Client: The target is a DUF2171 domain-containing protein from Roseomonas, with this sequence: MVDTTMIQEGMAVVDCQGEALGSVDHLGAGRLLLRQGAGPVRPIPLSEVSEVRGEAVVLQLSRSEVQRLKQRPDRESHTEA

The starting antibody Fv is: VH: QVQLQESGPGLVKPSETLSLTCTVSGFTDSDTNDHWVRQAPGKGLEWLGVILGFKYTIYNTPFTSRLTISVDTSKNQFSLKLSSVTAADTAVYYCARSENMALLHWGQGTLVTVSS VL: EIVLTQSPDFQSVTPKEKVTITCRASQSVDDHLHWYQQKPDQSPKLLIKHASTLESGIPSRFSGSGSGTDFTLTINSLEAEDAATYYCQQSFYALRTFGQGTKLEIK

Structure prediction before any mutation:
Amino acid sequence: MVDTTMIQEGMAVVDCQGEALGSVDHLGAGRLLLRQGAGPVRPIPLSEVSEVRGEAVVLQLSRSEVQRLKQRPDRESHTEA
Amino acid sequence: QVQLQESGPGLVKPSETLSLTCTVSGFTDSDTNDHWVRQAPGKGLEWLGVILGFKYTIYNTPFTSRLTISVDTSKNQFSLKLSSVTAADTAVYYCARSENMALLHWGQGTLVTVSS
Amino acid sequence: EIVLTQSPDFQSVTPKEKVTITCRASQSVDDHLHWYQQKPDQSPKLLIKHASTLESGIPSRFSGSGSGTDFTLTINSLEAEDAATYYCQQSFYALRTFGQGTKLEIK
């Protein structure tokens, strides 16, 4: 059972092989938004988090699986009240 | 109290590997986030990399081919290896530990000179 | 890569004056911007974390403000012991970066 309440903005995001993917932009609607640079963020369901360790969020997805997820413009419509 | 202390040779020849160790006292079993930062004489701070939770490393882009950060939890130590050094690698090297993403604990720094 | 640009590079200041140092990020770093003080021949010391939170044990004459791309460190009523170099640093991106530094000297 993974405790995602320790996830903070700015934490590193690594894939299932330990390779760095980017950082946490923010959290909302059962997802973390992965920031990999200046472009659109990539929503990742919190269910894909396998470990929170130090200032790292570890995903159960590989880098190639993450790259297949659709990027999203930074829009408030994906945040739920 | 968490205290960090750098150790290692102060003089390294060009093309060799710079090797430093940071010894942490007051170490706990909680996950930690341990960094190396350097400062060339008269210059600013340069972040080299971090080992997150004793396991996941992230290196600053210019150093990805030359830098290794590792940890020995049984000795409460983490280490820096920088291969193929040149005079440009002459600097004071600091180890540091972050809490809540900020670099809270710093070693006193050790000068490493790269010279023939 | 996130570039942090500080202003000014150098400032000569009189005790008891208010000093303002700025840090500008090339992209938004939200509030994940930290300030450090480094006195001559010493290690850096954390002053302000997350843009505006004063670290324990730091005098209240230090304050920070800003978010996104524009940040300010303020020293109200400068003391002689505040002569140092000040650095901003971001932790919003996994690759941390420092500003180039701002050196303060006492007149």

Consultant: All the structures and binding effects we discuss come from computation, not measurement.

Client: Numbering each chain sequentially, the first step is VH D31W. What happens?

Consultant: It ranks far worse, so we keep the starting design. VH Asp31, in CDR-H1, only grazes target Gly54, and with tryptophan there the complex cannot be modelled reliably. The large ring may not fit at this edge of the interface.

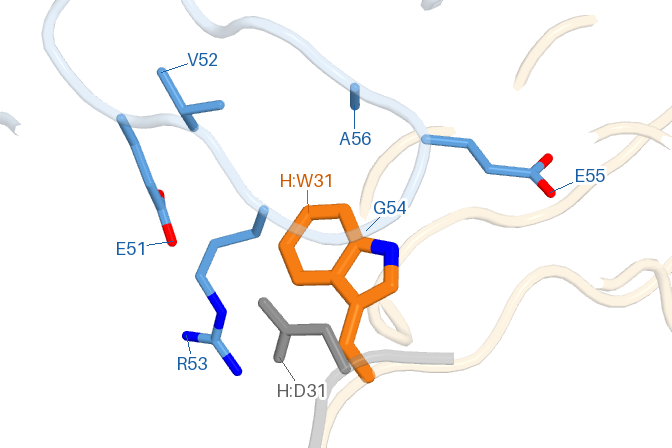
VH D31W near target Arg53, Gly54 and Glu55, with the old side chain gray, the new one orange and target residues blue. Throughout, dashed lines are the polar contacts of just the one model drawn; only those that persist from model to model count as bonds in the text.

Client: What about VH S98Y and N100R together with VL A94L?

Consultant: The combination is predicted to be strongly deleterious and is dropped. Beforehand, VH Ser98 hydrogen-bonds to target Glu55, VH Asn100 brushes target Gln8 and Glu55, and VL Ala94 lightly touches target Ala12, Gly22 and Ser23. The variant has no dependable binding geometry. Every new side chain is larger, so crowding is plausible, but no single mutation can be blamed.

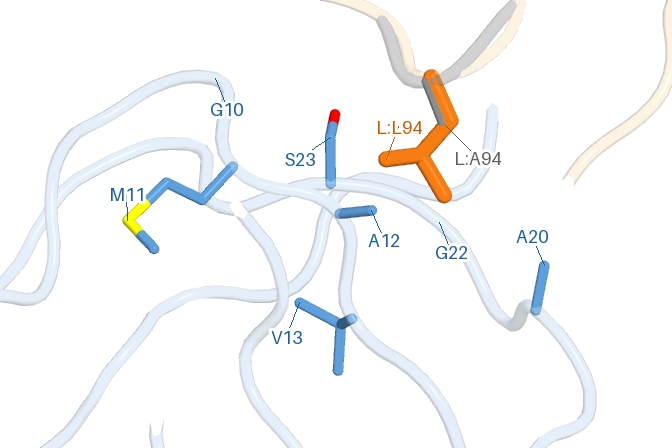
VL A94L near target Ala12, Gly22 and Ser23, with the variant superimposed on the earlier design's pose.

Client: How does VL D30R fare?

Consultant: The modelled interaction gets stronger, and this becomes the best design so far. The aspartate in CDR-L1 holds a negative charge close to target Glu9. Arginine instead forms salt bridges with target Glu9 and Asp25 and hydrogen-bonds to the Asp25 backbone. Nearby, VL His32 gains a hydrogen bond to target Glu9. Turning repulsion into attraction at this acidic patch probably explains the gain.

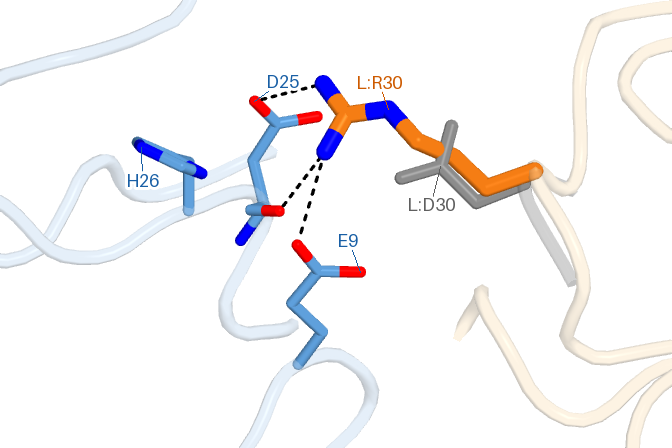
VL D30R with target Glu9, Asp25 and His26.

Client: With that arginine in place, what does VH D31G do?

Consultant: It is predicted to be neutral, so the aspartate stays. In the best design so far, VH Asp31 rests against target Arg53, whereas glycine just skims target Gly54. Taken with the tryptophan result, this suggests that the side chain contributes little and that the position tolerates trimming better than added bulk.

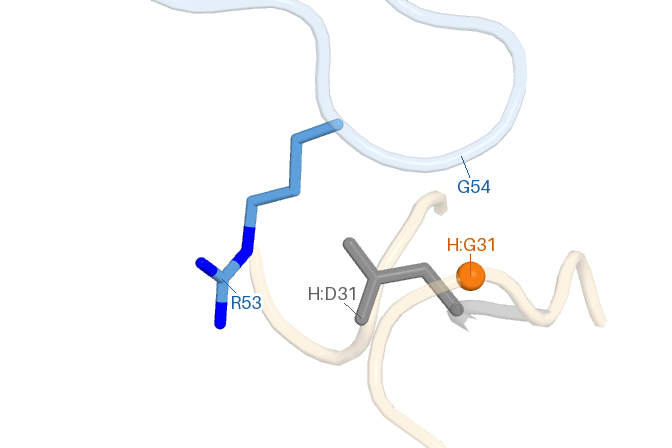
VH D31G beside target Arg53 and Gly54.

Client: And VH M101S, in CDR-H3?

Consultant: The modelled interaction gets much weaker, and methionine is retained. VH Met101 lies against target Gly10, Met11 and Glu55, and its backbone hydrogen-bonds to that glutamate. Serine keeps the backbone bond but loses the packing, presumably because it is too short. The hydrogen bonds from VH Ser98 to target Glu55 and from VL His32 to target Glu9 also disappear.

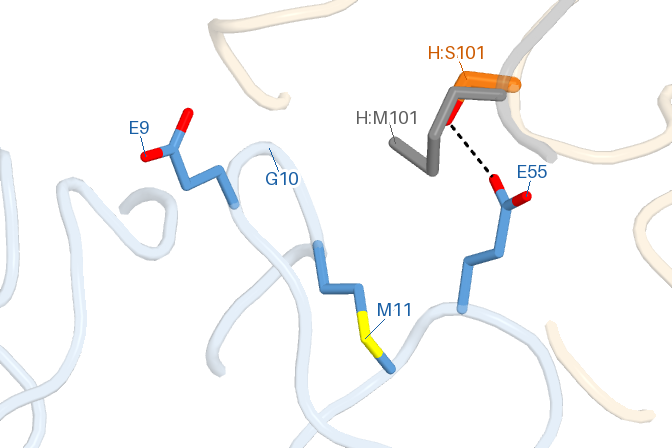
VH M101S with target Gly10, Met11 and Glu55.

Client: What about VH M101K at the same position?

Consultant: It ranks worse and is not kept. Lysine preserves the backbone bond and the packing with target Glu55, and adds a hydrogen bond to the backbone of target Glu9. However, it gives up the contact with target Gly10 and Met11. Its long hydrocarbon stem may partly stand in for methionine, which would explain a smaller penalty than with serine.

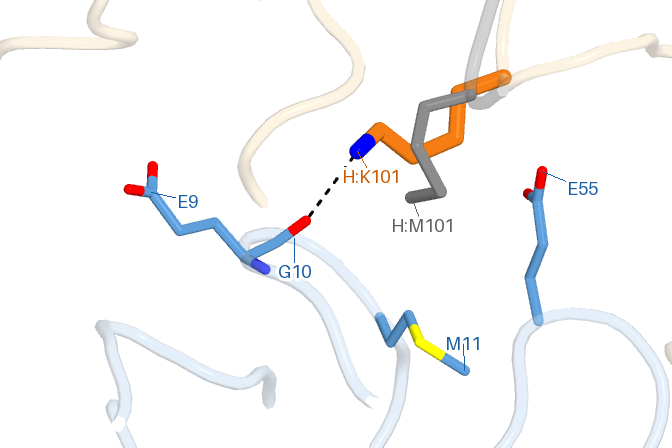
VH M101K with target Glu9, Gly10, Met11 and Glu55.

Client: The next step combines VH G53E, Y56K and M101Y. How does it rank?

Consultant: Far worse, so the best design so far stands. In that design, the VH Gly53 backbone hydrogen-bonds to target Arg53. VH Tyr56 covers target Val14, Gly18, Arg53 and Val58 and hydrogen-bonds to target Glu51, while VH Met101 supplies the packing just described. The variant cannot be placed on the target with confidence, so its contacts are unknown, and we cannot divide the loss among the mutations.

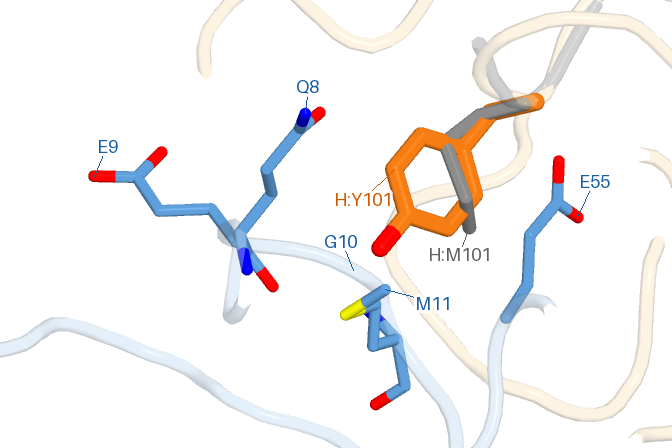
VH M101Y near target Gly10, Met11 and Glu55, with the variant overlaid on the earlier design's pose.

Client: What does VH G53Q do on its own?

Consultant: It is predicted to be highly deleterious, and glycine stays. No trustworthy complex emerges, so the fate of the backbone bond to target Arg53 is unclear. CDR-H2 may need a backbone shape that glycine adopts easily, or it may approach the target too closely to fit a glutamine.

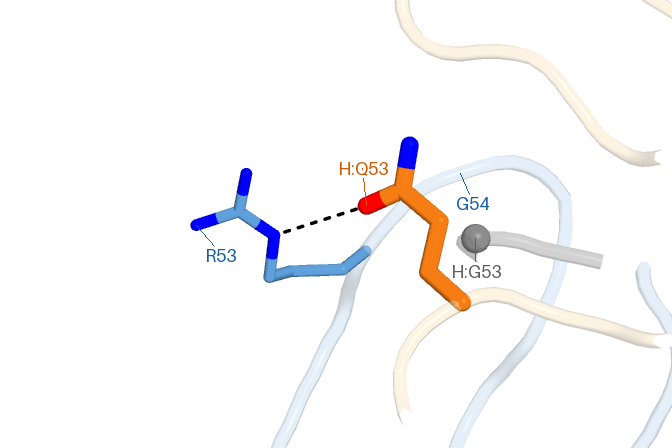
VH G53Q beside target Arg53 and Gly54.

Client: How about VH M101N?

Consultant: This variant ranks far worse and is set aside. Like serine, asparagine keeps the backbone bond to target Glu55 without methionine's packing. Contacts do appear elsewhere: VH Asp31 meets target Gly54, VH Ile58 meets target Ala20, and the VH Asn100 backbone bonds to target Glu55. Apparently they cannot make up for replacing a long nonpolar side chain with a short polar one.

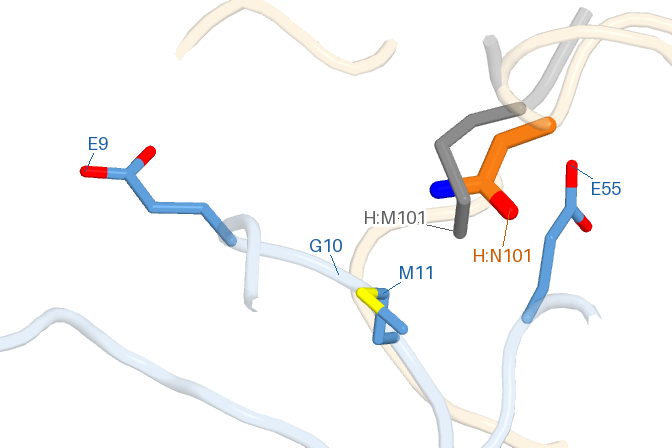
VH M101N near target Gly10, Met11 and Glu55.

Client: What happens with VH N33V, S98I and N100R together?

Consultant: The predicted effect is strongly deleterious, and none is carried forward. VH Asn33 normally sits against target Gly54 and Glu55 and hydrogen-bonds to the Glu55 backbone. VH Ser98 bonds to the same glutamate, and VH Asn100 lies at its fringe. Valine and isoleucine side chains cannot make such bonds, which may matter. Without a reliable model of the complex, though, that remains a guess, and the arginine could also contribute.

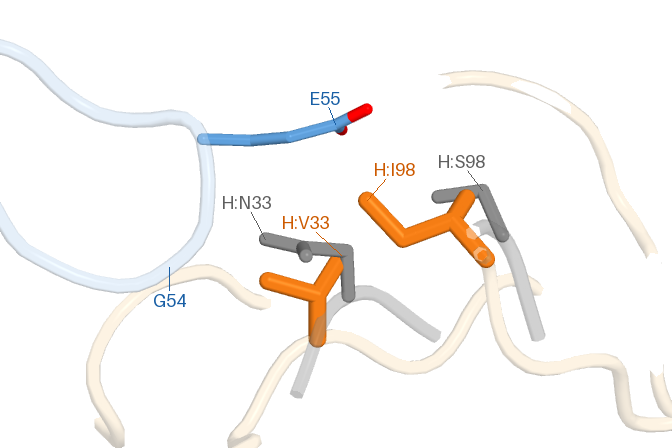
VH N33V and S98I with target Gly54 and Glu55.

Client: And VL Y93D, in CDR-L3?

Consultant: The modelled interaction gets much stronger, so this joins VL Arg30 in the best design so far. Tyrosine leans on target Arg35, whereas aspartate hydrogen-bonds to target Ser23. Elsewhere, VH Ile58 gains contact with target Ala12, and VH Tyr56 loses its bond to target Glu51. A close approach of like charges between VH Lys55 and target Arg53 also goes, but that happens in poorer variants too. A short hydrogen-bond acceptor seems to suit this spot. Its negative charge may also complement target Arg35, although no salt bridge is modelled.

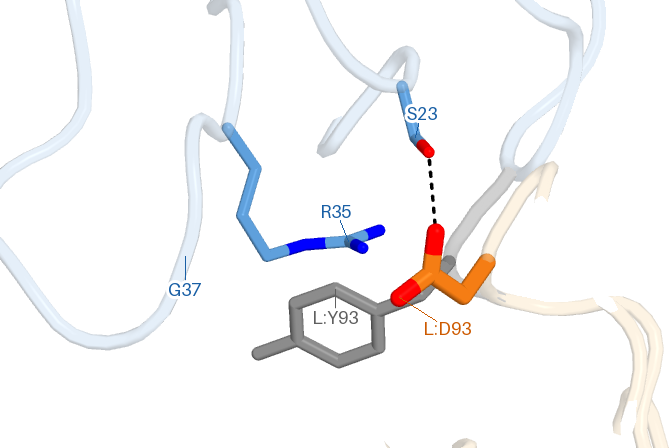
VL Y93D with target Ser23, Arg35 and Gly37.

Client: On that background, what does VH M101D do?

Consultant: It ranks far worse, so methionine stays again. The backbone bond to target Glu55 survives, but aspartate loses the packing and brings a negative charge next to that glutamate. VH Ser98 also loses its bond to target Glu55, although VH Tyr56 regains its bond to target Glu51. Repulsion probably adds to the cost of the missing packing.

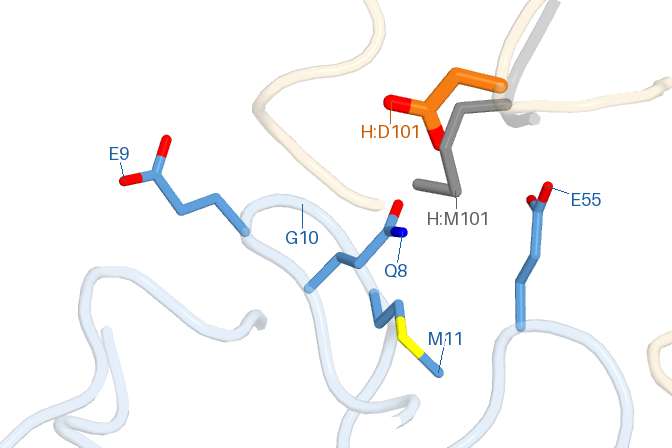
VH M101D among target Gln8, Gly10, Met11 and Glu55.

Client: What about VL D93T?

Consultant: The modelled interaction becomes much weaker, and we keep aspartate. Threonine makes only glancing contact with target Ser23, in place of the hydrogen bond. VH Ile58 loses its contact with target Ala12, and VL Arg30 and Phe92 no longer press against target Glu9. Being small and polar is evidently not enough here, so the carboxylate's reach or charge probably matters.

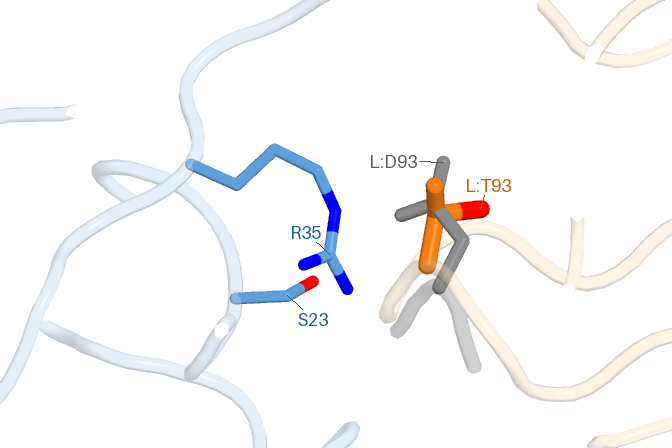
VL D93T near target Ser23 and Arg35.

Client: How do VH D34I and A102I fare together with VL R30K?

Consultant: They are predicted to be beneficial, and all three enter the best design so far. VL Lys30 keeps arginine's salt bridges to target Glu9 and Asp25 and its bond to the Asp25 backbone, though not its packing against Glu9. VH positions 34 and 102 make no consistent target contact before or after, but VH Met101 now also reaches target Gln8. The isoleucines might help shape the loops. Still, the contacts do not clearly explain the gain, and no mutation can be credited alone.

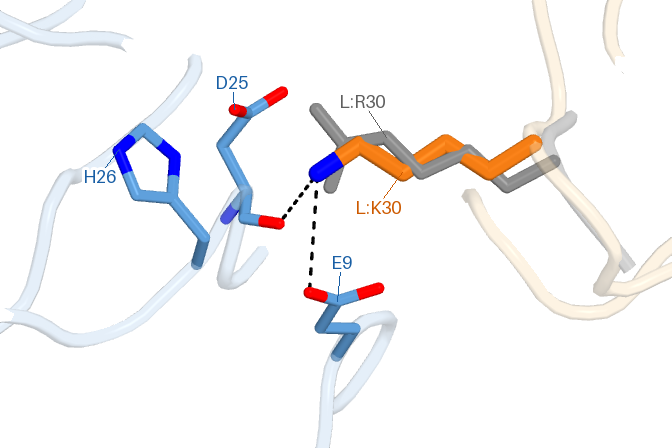
VL R30K with target Glu9, Asp25 and His26.

Client: What does VL H32N do?

Consultant: It ranks about the same, so histidine remains. VL His32 both hydrogen-bonds to target Glu9 and rests against it. Asparagine keeps only the bond, and VL Asp31 now sits near the like charge of target Glu9. The ring therefore appears dispensable, at least while the hydrogen bond is preserved.

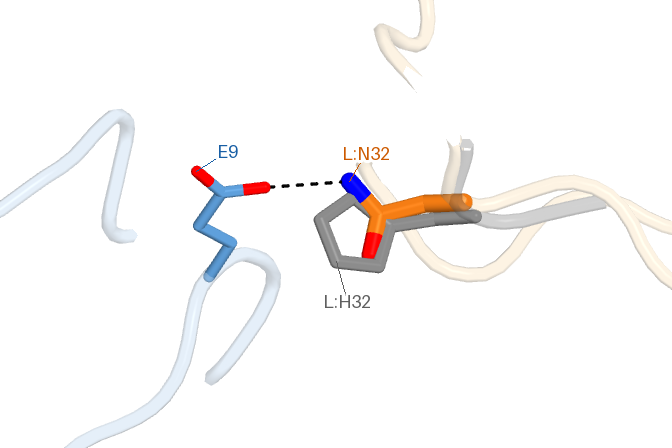
VL H32N beside target Glu9.

Client: Which design is best overall?

Consultant: The one carrying VH D34I and A102I with VL D30K and Y93D, relative to the start. It ranks far better than the starting design, and its interface is predicted with confidence. Its sequence is: VH: QVQLQESGPGLVKPSETLSLTCTVSGFTDSDTNIHWVRQAPGKGLEWLGVILGFKYTIYNTPFTSRLTISVDTSKNQFSLKLSSVTAADTAVYYCARSENMILLHWGQGTLVTVSS VL: EIVLTQSPDFQSVTPKEKVTITCRASQSVKDHLHWYQQKPDQSPKLLIKHASTLESGIPSRFSGSGSGTDFTLTINSLEAEDAATYYCQQSFDALRTFGQGTKLEIK

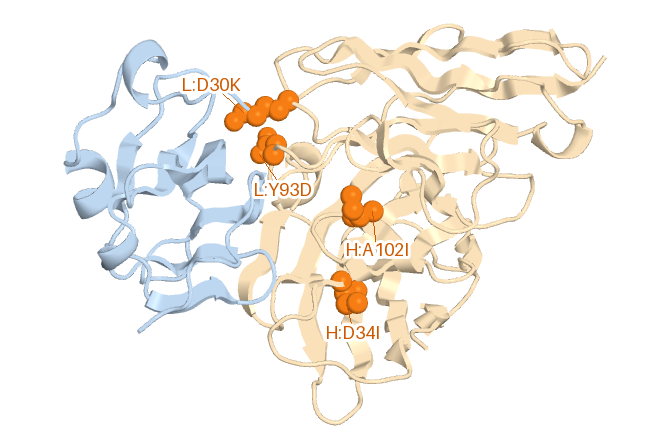
The whole final complex, with the target pale blue, the binder pale orange and the side chains that differ from the start as orange spheres.

Client: So what does this target want from a binder?

Consultant: On VL, the predictions favor lysine or arginine at position 30, facing target Glu9 and Asp25, and aspartate at 93, bonding to target Ser23. Position 32 accepts histidine or asparagine as a hydrogen-bond partner for target Glu9. VL Phe92 lies across target Glu9, Asp25 and Arg35, although no step tests it.

On VH, they favor methionine at 101, whose flexible nonpolar chain fits against target Gly10 and Met11, and glycine at 53, next to target Arg53. The best model also keeps the VH Tyr56 ring against target Val14 and Val58, and surrounds target Glu55 with polar partners: VH Asn33, VH Ser98 and VL Arg96. None of those four is tested alone.

The predictions argue against acidic residues at VL 30 or VH 101, where they face target glutamates, and against tyrosine or threonine at VL 93. They also disfavor lysine or short polar side chains at VH 101, and added bulk at VH 31 or 53.